Minibinder substitutions against a Bacillales acyl-CoA thioesterase

The target is an acyl-CoA thioesterase from Bacillales.

Target sequence: MYITNIQPRLSETNGTGHISNTVVPVWLEAGITEINTLFIPDVDFAKWNLILAHSSIDYVGQLYYGKPAEVQTTIQKIGNSSFTIYQEIYQDHQLCVKAITVYVHFNYETQKPEAIPDSIRSELEKHKDE

Starting binder sequence: GSEVEEILRLMPRFEELVREANERGDGGSRPMSFTFTLENDDGSISELEITVSVERVSDELLALRDELRDLIEEWYDSR

Folding the sequences together gives this model.
């Protein structure tokens, strides 16, 4: 499981101290930083090789400014070219967001999916959901 | 292949269920958000993004979402 700490920003509020729901995808993306590094170690955007094929986000509780949030990321499923992650966001040990996201290893030059390399597959396997 | 044909068959029913959920107009629920992205043969991207109220979301809508997700995974994995 990957754990990512977020410090909410005042600009992310909707004026009532609540974090806007439109910010949640950005926090979920922060939760995959280690995974992005596996696919693109030097963050070379000319070699970007992931697409988001599906996202399902369930906003089950309110997120607030003034306290940290924790994004928990686990690997739910690993296919030939695709992998599926499960993420939760907590504040004060309260579940606020549940999300399932499908990413695809993708070659933008050929415009086709590519198999997940064995070394990356092995790293993803270490973080599968229990 | 057959995954794309099945996605095209199921997507209209999924969209109908989303529309029905939104038309009921109940604002007292938690939202859900879904995206589906297909890469076309010419390299273009087709994307659908939908937000719905969870209190109005039927079991059929959630089952179709899960089926569509599985079909998209299979389609990309077979390419």
């Amino acid at each position: 499981m990957y754990i990512t700490n977020i410090q909410p920003r005042l600009s992310e509020t909707n004026g009532t101290g609540h974090i806007s729901n439109t910010v949640v995808p950005v926090w979920l993306e922060a939760g995959i930083t280690e995974i992005n590094t596996l696919f693109i170690p030097d963050v070379d955007f000319a070699k970007w090789n992931l697409i988001l094929a599906h996202s399902s986000i369930d906003y089950v509780g309110q997120l607030y400014y003034g306290k940290p949030a924790e994004v928990q990321t686990t690997i739910q499923k690993i296919g030939n070219s695709s992998f599926t992650i499960y993420q939760e966001i907590y504040q004060d040990h309260q579940l606020c967001v549940k999300a399932i996201t499908v990413y695809v290893h993708f070659n933008y030059e050929t415009q086709k999916p590519e198999a997940i390399p064995d070394s990356i597959r092995s790293e993803l396997e270490k973080h599968k959901d229990e | 292949g057959s995954e794309v044909e099945e996605i095209l068959r199921l997507m209209p029913r999924f969209e109908e269920l989303v529309r029905e959920a939104n038309e009921r107009g109940d604002g007292g629920s938690r939202p859900m958000s879904f995206t589906f992205t297909l890469e076309n043969d010419d390299g273009s991207i087709s994307e659908l993004e939908i937000t719905v109220s969870v209190e109005r979301v039927s079991d059929e809508l959630l089952a179709l979402r899960d089926e569509l997700r599985d079909l998209i995974e299979e389609w990309y994995d077979s390419r």

All structures and effects on binding described here are computed, so they are presumably reasonable guesses but have not been measured.

1. E39F is predicted to improve binding. On the binder's first strand, Glu39 rests against target Phe106, and Phe39 keeps that contact while also reaching target Ile51. An aromatic ring probably suits these nonpolar neighbors better than a carboxylate does, enough to outweigh a lost hydrogen bond from binder Thr37 to the target's Leu52 backbone. The substitution is carried forward.

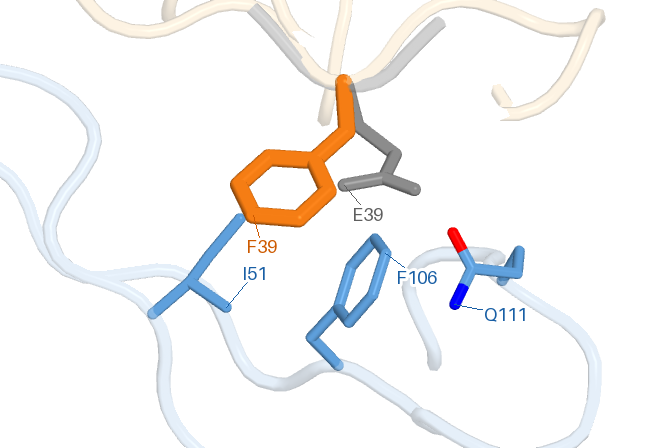
E39F beside target Ile51, Phe106 and Gln111, with the old side chain gray, the new one orange and target residues blue. Throughout, dashed lines are the polar contacts of just the one model drawn; the discussion ignores those that don't recur across predictions.

2. With R69N/D77S, predicted binding is much weaker than in the best design so far. Both positions lie on the binder's second helix. Arg69 stretches across target His54, Ile100 and Val102, whereas the shorter Asn69 hydrogen-bonds to His54 and Ser56 and leaves the nonpolar pair behind. Asp77 hydrogen-bonds to the target backbone from Asn80 to Ser82 and to the Ser82 side chain, but Ser77 only grazes this loop. Either loss could explain the result.

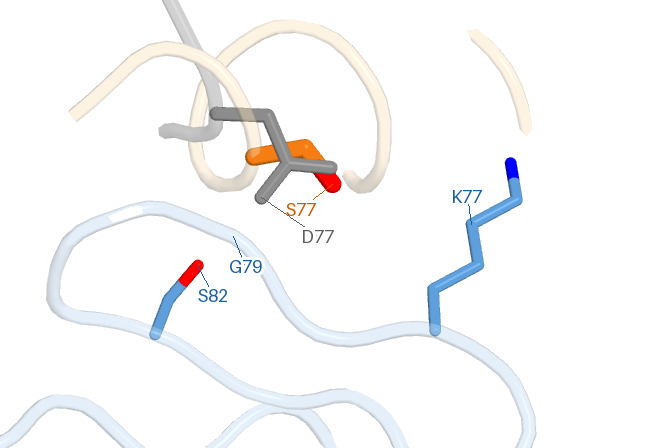
D77S near target Lys77, Gly79 and Ser82, with the old binder superimposed on the new pose.

3. F39S/D77E is expected to hurt binding. Binder Ser39 still touches target Phe106 but no longer reaches Ile51. Glu77 keeps the hydrogen bonds that aspartate makes to the target loop and adds one to the Ser81 side chain, while binder Glu73 loses its bond to target Thr84. Removing the ring at 39 is a plausible cause, given mutant 1, though the longer acid may also contribute.

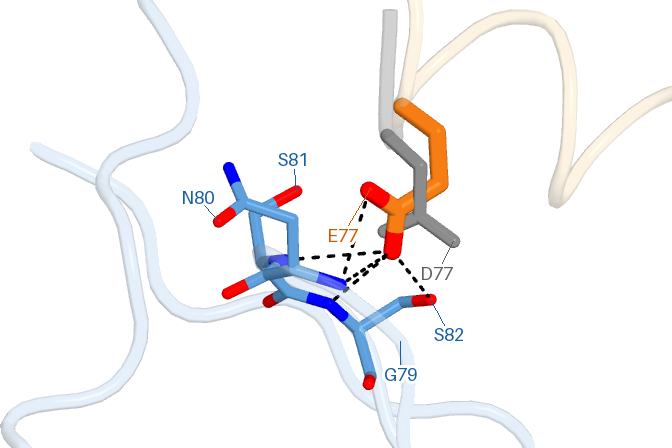
D77E with target Gly79, Asn80, Ser81 and Ser82.

4. The modelled interface deteriorates sharply with F34Q/F36Y. These first-strand positions keep their target partners, Ser56 for residue 34 and His54 for residue 36. Binder Arg65 stops resting against His54, and new contacts appear farther along the second helix. Both substitutions add polarity and might disturb how strand and helix fit together, but the contacts do not explain so large a drop.

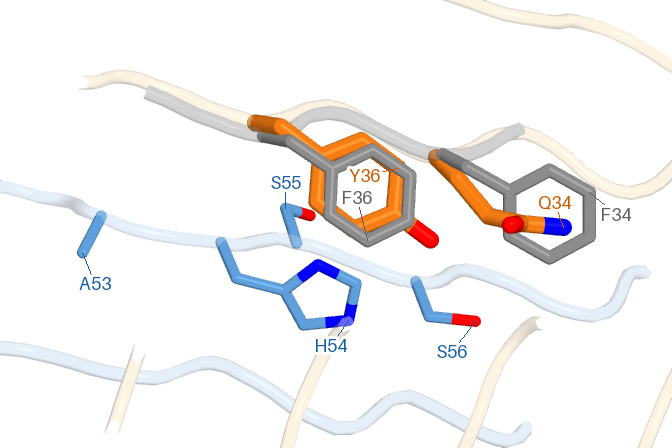
F34Q/F36Y opposite target Ala53, His54, Ser55 and Ser56.

5. M32I/R69Q is predicted to impair binding severely. Ile32, on the binder's first strand, lies against target Asp58 just as methionine does. Gln69 retains target His54 and Val102 but falls short of Ile100. Arginine's reach or charge may therefore matter, although an effect of the branched isoleucine cannot be excluded.

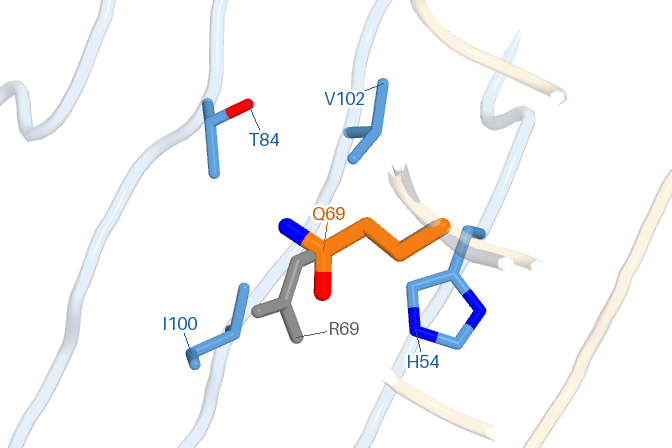
R69Q among target His54, Thr84, Ile100 and Val102.

6. Predicted binding is weaker for R65H/Y76A. On the second helix, His65 stays against target His54 and hydrogen-bonds to it, giving up arginine's bond to Ser56. Tyr76 covers a nonpolar patch of target Ile51, Ala53, Val104 and Pro113, of which Ala76 keeps only Val104. Binder Trp75 now meets Val104 and some new hydrogen bonds form, but binder Arg69 leaves target Ile100 and binder Arg79 leaves Pro113. Uncovering the patch is a likely cost, though neither substitution is tested alone.

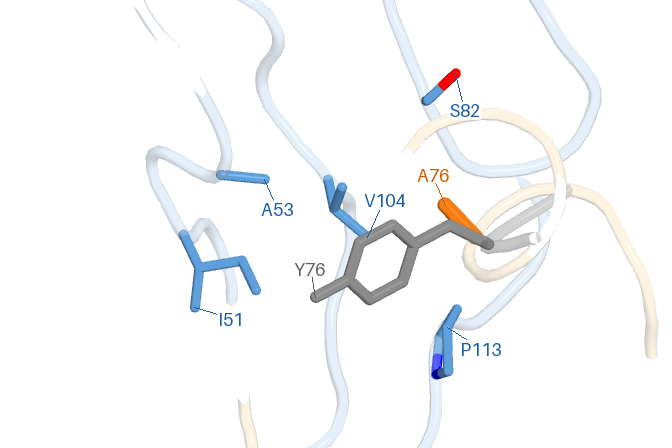
Y76A with target Ile51, Ala53, Ser82, Val104 and Pro113.

7. S33W/R69G is expected to hurt binding badly, and the model cannot place this mutant on the target with confidence. In the best design so far, binder Ser33 pairs through its backbone with target Ile57, and Arg69 spans the target's sheet. Tryptophan could crowd the paired strands, while glycine removes the arginine side chain and tends to destabilize a helix. Without a reliable structure, both explanations are tentative.

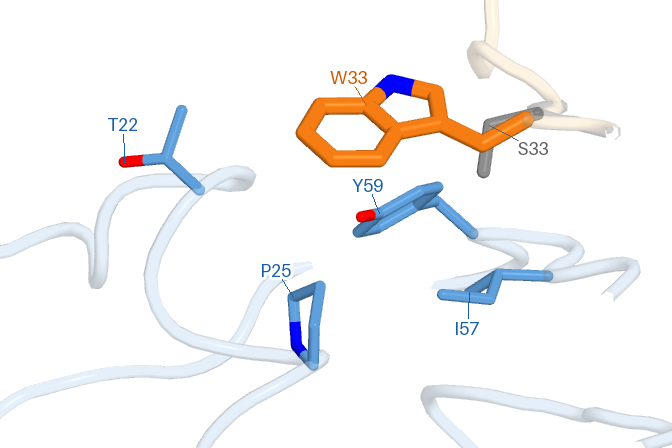
S33W near target Thr22, Pro25, Ile57 and Tyr59.

8. Under D70E/D77M, the modelled interface deteriorates greatly. Binder position 70 has no lasting target contact with either acid. Met77 lies against target Ile78 and Gly79 and forms a backbone hydrogen bond with Asn80, but its side chain cannot replace the bonds that aspartate accepts from this loop. Binder Tyr76 also shifts from target Ile51 toward Ser82. The missing carboxylate is the likelier cause.

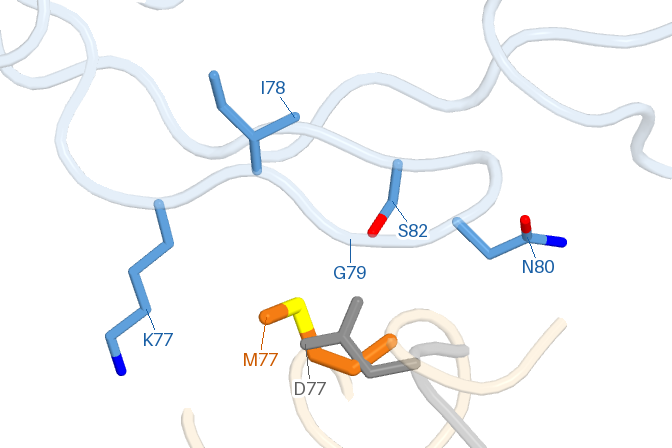
D77M beside target Lys77, Ile78, Gly79, Asn80 and Ser82, with the old binder overlaid on the new pose.

9. R65L/E73D is predicted to impair binding greatly, leaving no dependable bound structure. Leucine cannot make binder Arg65's hydrogen bond to target Ser56. Binder Glu73, on the same helix, forms a salt bridge with target Lys77, hydrogen-bonds to Thr84 and touches Val102. Aspartate keeps the charge but is shorter and less favorable in a helix. Which substitution does the damage is unresolved.

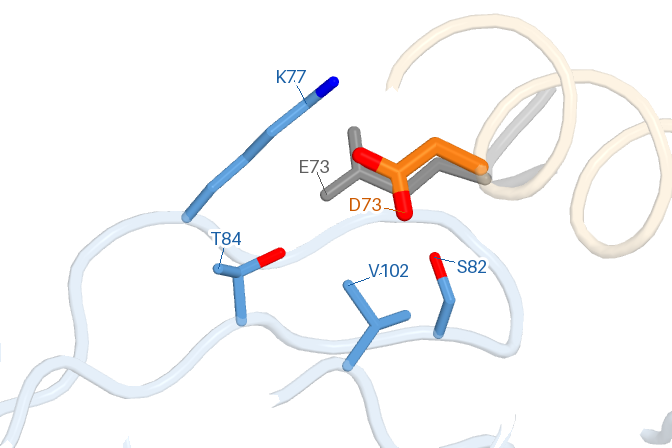
E73D with target Lys77, Ser82, Thr84 and Val102.

10. Predicted binding is far weaker with F34L/D77F, and the binder's placement again becomes uncertain. Leucine shrinks the binder side chain that meets target Ser56. Phenylalanine at 77 brings a bulky ring, unable to accept aspartate's hydrogen bonds, to the target loop at Asn80 to Ser82. This fits a preference for an acid there, although position 34 may share responsibility.

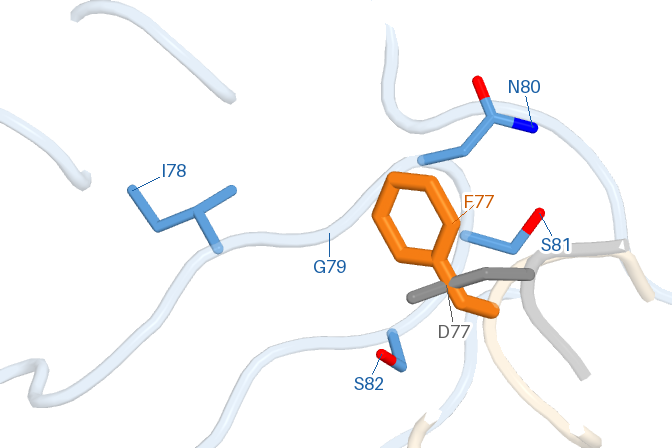
D77F near target Ile78, Gly79, Asn80, Ser81 and Ser82, with the mutant superimposed on the earlier design's pose.

11. S2G/V54A is expected to help binding. Both positions are in binder loops, and neither makes persistent contact with the target before or after the change. The contacts offer no explanation, and any benefit is presumably indirect. Both substitutions join E39F in the best design so far.

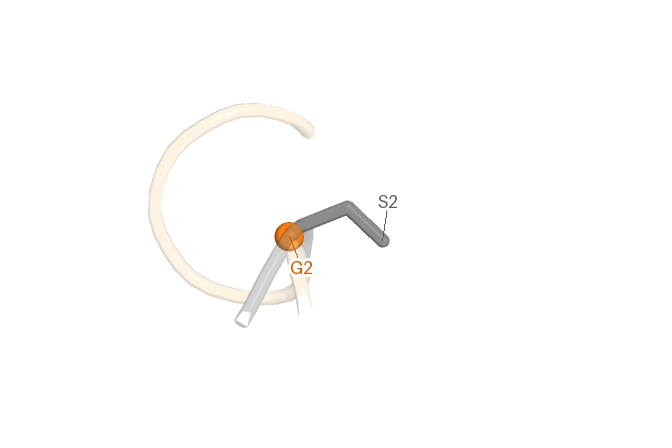
S2G, with no target residue close enough to be drawn.

12. G43F/R69E is predicted to impair binding heavily, and no trustworthy complex emerges. Gly43, on the binder's second strand, only brushes target Gln111, and a phenylalanine there could strain the local backbone. Glu69 shortens the side chain and reverses its charge where arginine meets target His54, Ile100 and Val102. The result agrees with the earlier mutants at 69 but does not isolate that position.

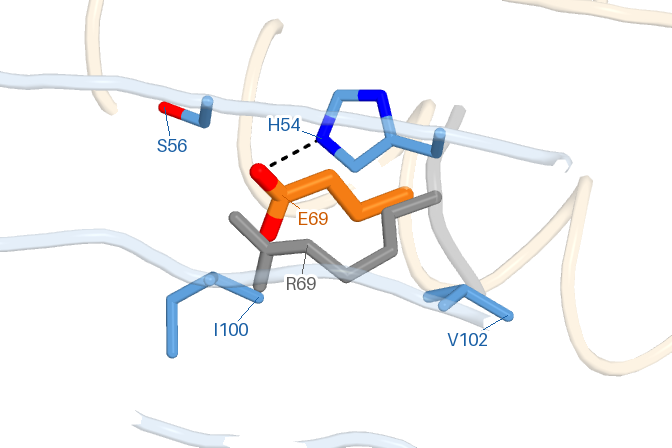
R69E with target His54, Ser56, Ile100 and Val102.

13. The modelled interface improves with P31K/R56A. On the binder's first strand, Lys31 keeps the backbone hydrogen bond to target Tyr59 but loses proline's side-chain contact with it. Binder loop position 56 has no sustained target contact as arginine or alanine. Replacing proline may let the strand adopt a more regular shape, but the contacts show no clear cause and neither substitution can take sole credit. Both are carried forward.

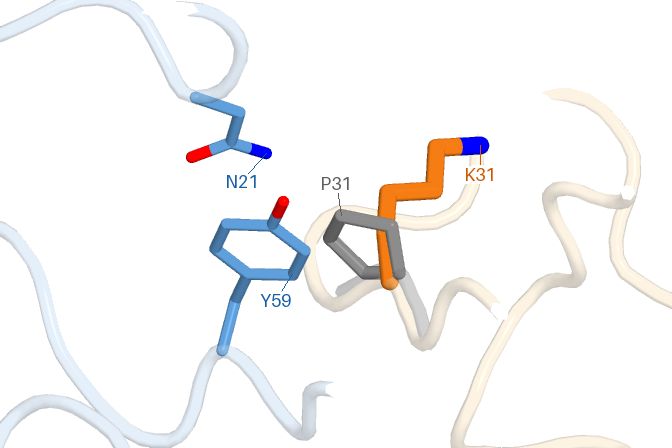
P31K beside target Asn21 and Tyr59.

14. F36T makes predicted binding much weaker. Binder Phe36 sits against target His54, whereas the small threonine hardly reaches His54 or Ala53. The loss spreads to its neighbors: binder Thr35 gives up a hydrogen bond to the target's Ser55 backbone, Thr37 loses its side-chain contact with Ala53, and Arg65 no longer leans on His54. This single substitution suggests that the phenyl ring supports the surrounding interface as well as making its own contact.

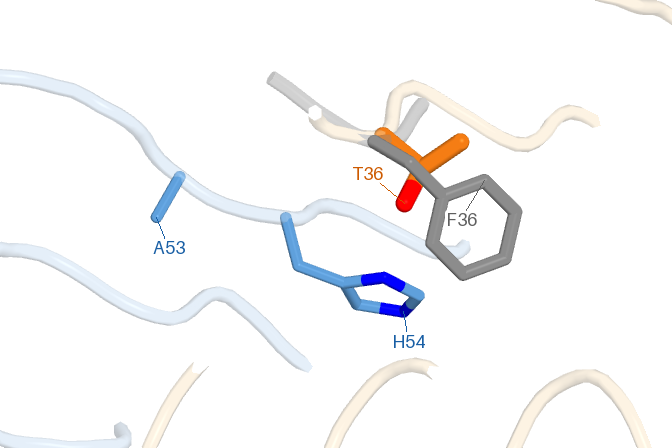
F36T opposite target Ala53 and His54.

15. T37V/E73I leaves predicted binding about the same. Binder Val37, similar in shape to threonine, preserves the backbone pairing with target Ala53 and also touches Leu52. Ile73 stays against target Val102 but forfeits the salt bridge to Lys77 and the hydrogen bond to Thr84. Binder Thr35 also loses a bond to the target's Ser55 backbone. These polar contacts seem dispensable, unless gains elsewhere mask their loss. Neither substitution is kept.

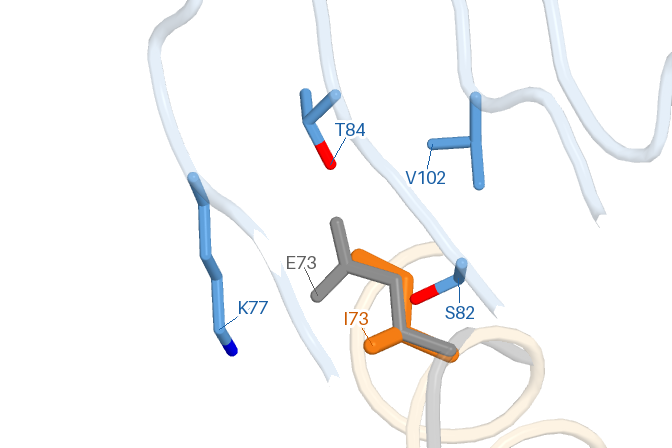
E73I with target Lys77, Ser82, Thr84 and Val102.

16. The modelled interface is essentially no better or worse with V4A/E73I. Position 4, on the binder's first helix, has no regular target contact in either form. Ile73 again retains only target Val102, and binder Arg65 loses its close fit against target His54. A similar outcome with a different companion suggests that isoleucine is tolerated at 73. The best design so far is unchanged.

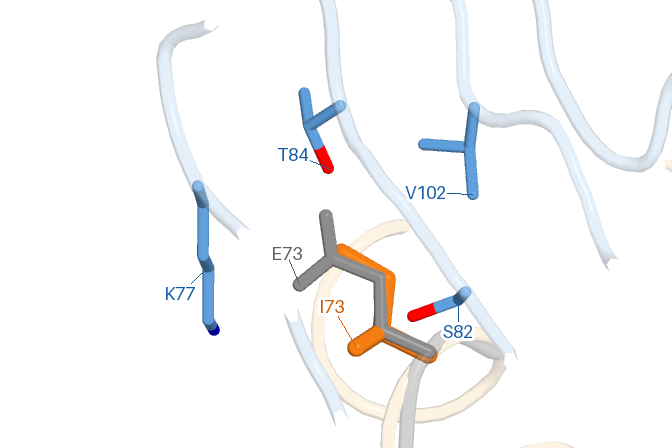
E73I near target Lys77, Ser82, Thr84 and Val102.

17. E73I alone is expected to make little difference to binding and is not carried forward. Binder Ile73 touches target Val102, and binder Arg69 gains a hydrogen bond to target His54. Nonpolar contact and this new bond may offset glutamate's lost interactions with target Lys77 and Thr84. The salt bridge is thus not required in the model, so its loss alone is unlikely to explain mutant 9.

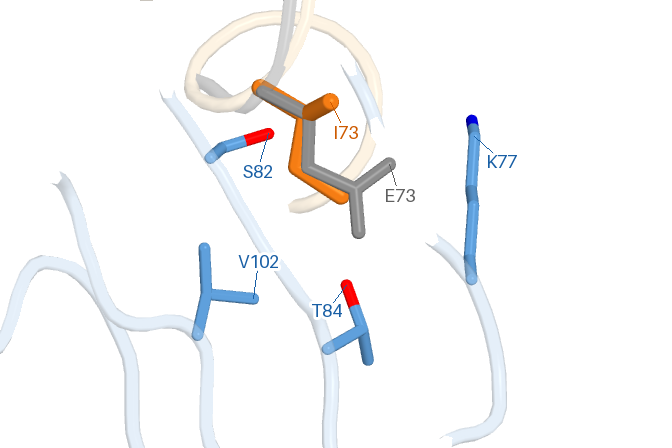
E73I among target Lys77, Ser82, Thr84 and Val102.

The best design overall is mutant 13, which carries S2G/P31K/E39F/V54A/R56A. Its predicted binding is far stronger than that of the starting design, and its interface is modelled with confidence.

Final binder sequence: GGEVEEILRLMPRFEELVREANERGDGGSRKMSFTFTLFNDDGSISELEITVSAEAVSDELLALRDELRDLIEEWYDSR

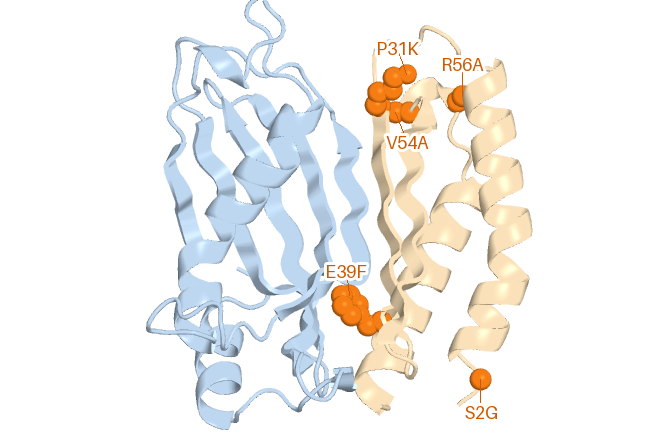
The whole final complex, with the target pale blue, the binder pale orange and side chains that differ from the start shown as orange spheres.

The predictions favor a binder that pairs a strand with the target's Ala53 to Tyr59 stretch and lays a helix across the adjoining sheet. Binder positions 31, 33, 35 and 37 supply the backbone pairing, with Arg30 forming a salt bridge to target Asp58 at one end. The clearest side-chain preferences, each supported by a single substitution, are phenylalanine at 36 against target His54 and phenylalanine at 39 against target Ile51 and Phe106.

On the helix, the predictions favor arginine at 69 reaching across target His54, Ile100 and Val102, and aspartate at 77 accepting hydrogen bonds from the target's Asn80 to Ser82 segment. They also favor keeping binder Tyr76 over the nonpolar patch around target Val104, along with binder Arg65 and Phe34 near target Ser56. These preferences are less certain because they come from paired substitutions. Position 73 accepts either glutamate or isoleucine next to target Val102.

The changes to avoid, on these predictions, are small or polar replacements for the interface aromatics, shorter or acidic side chains at 69, and loss of the carboxylate at 77.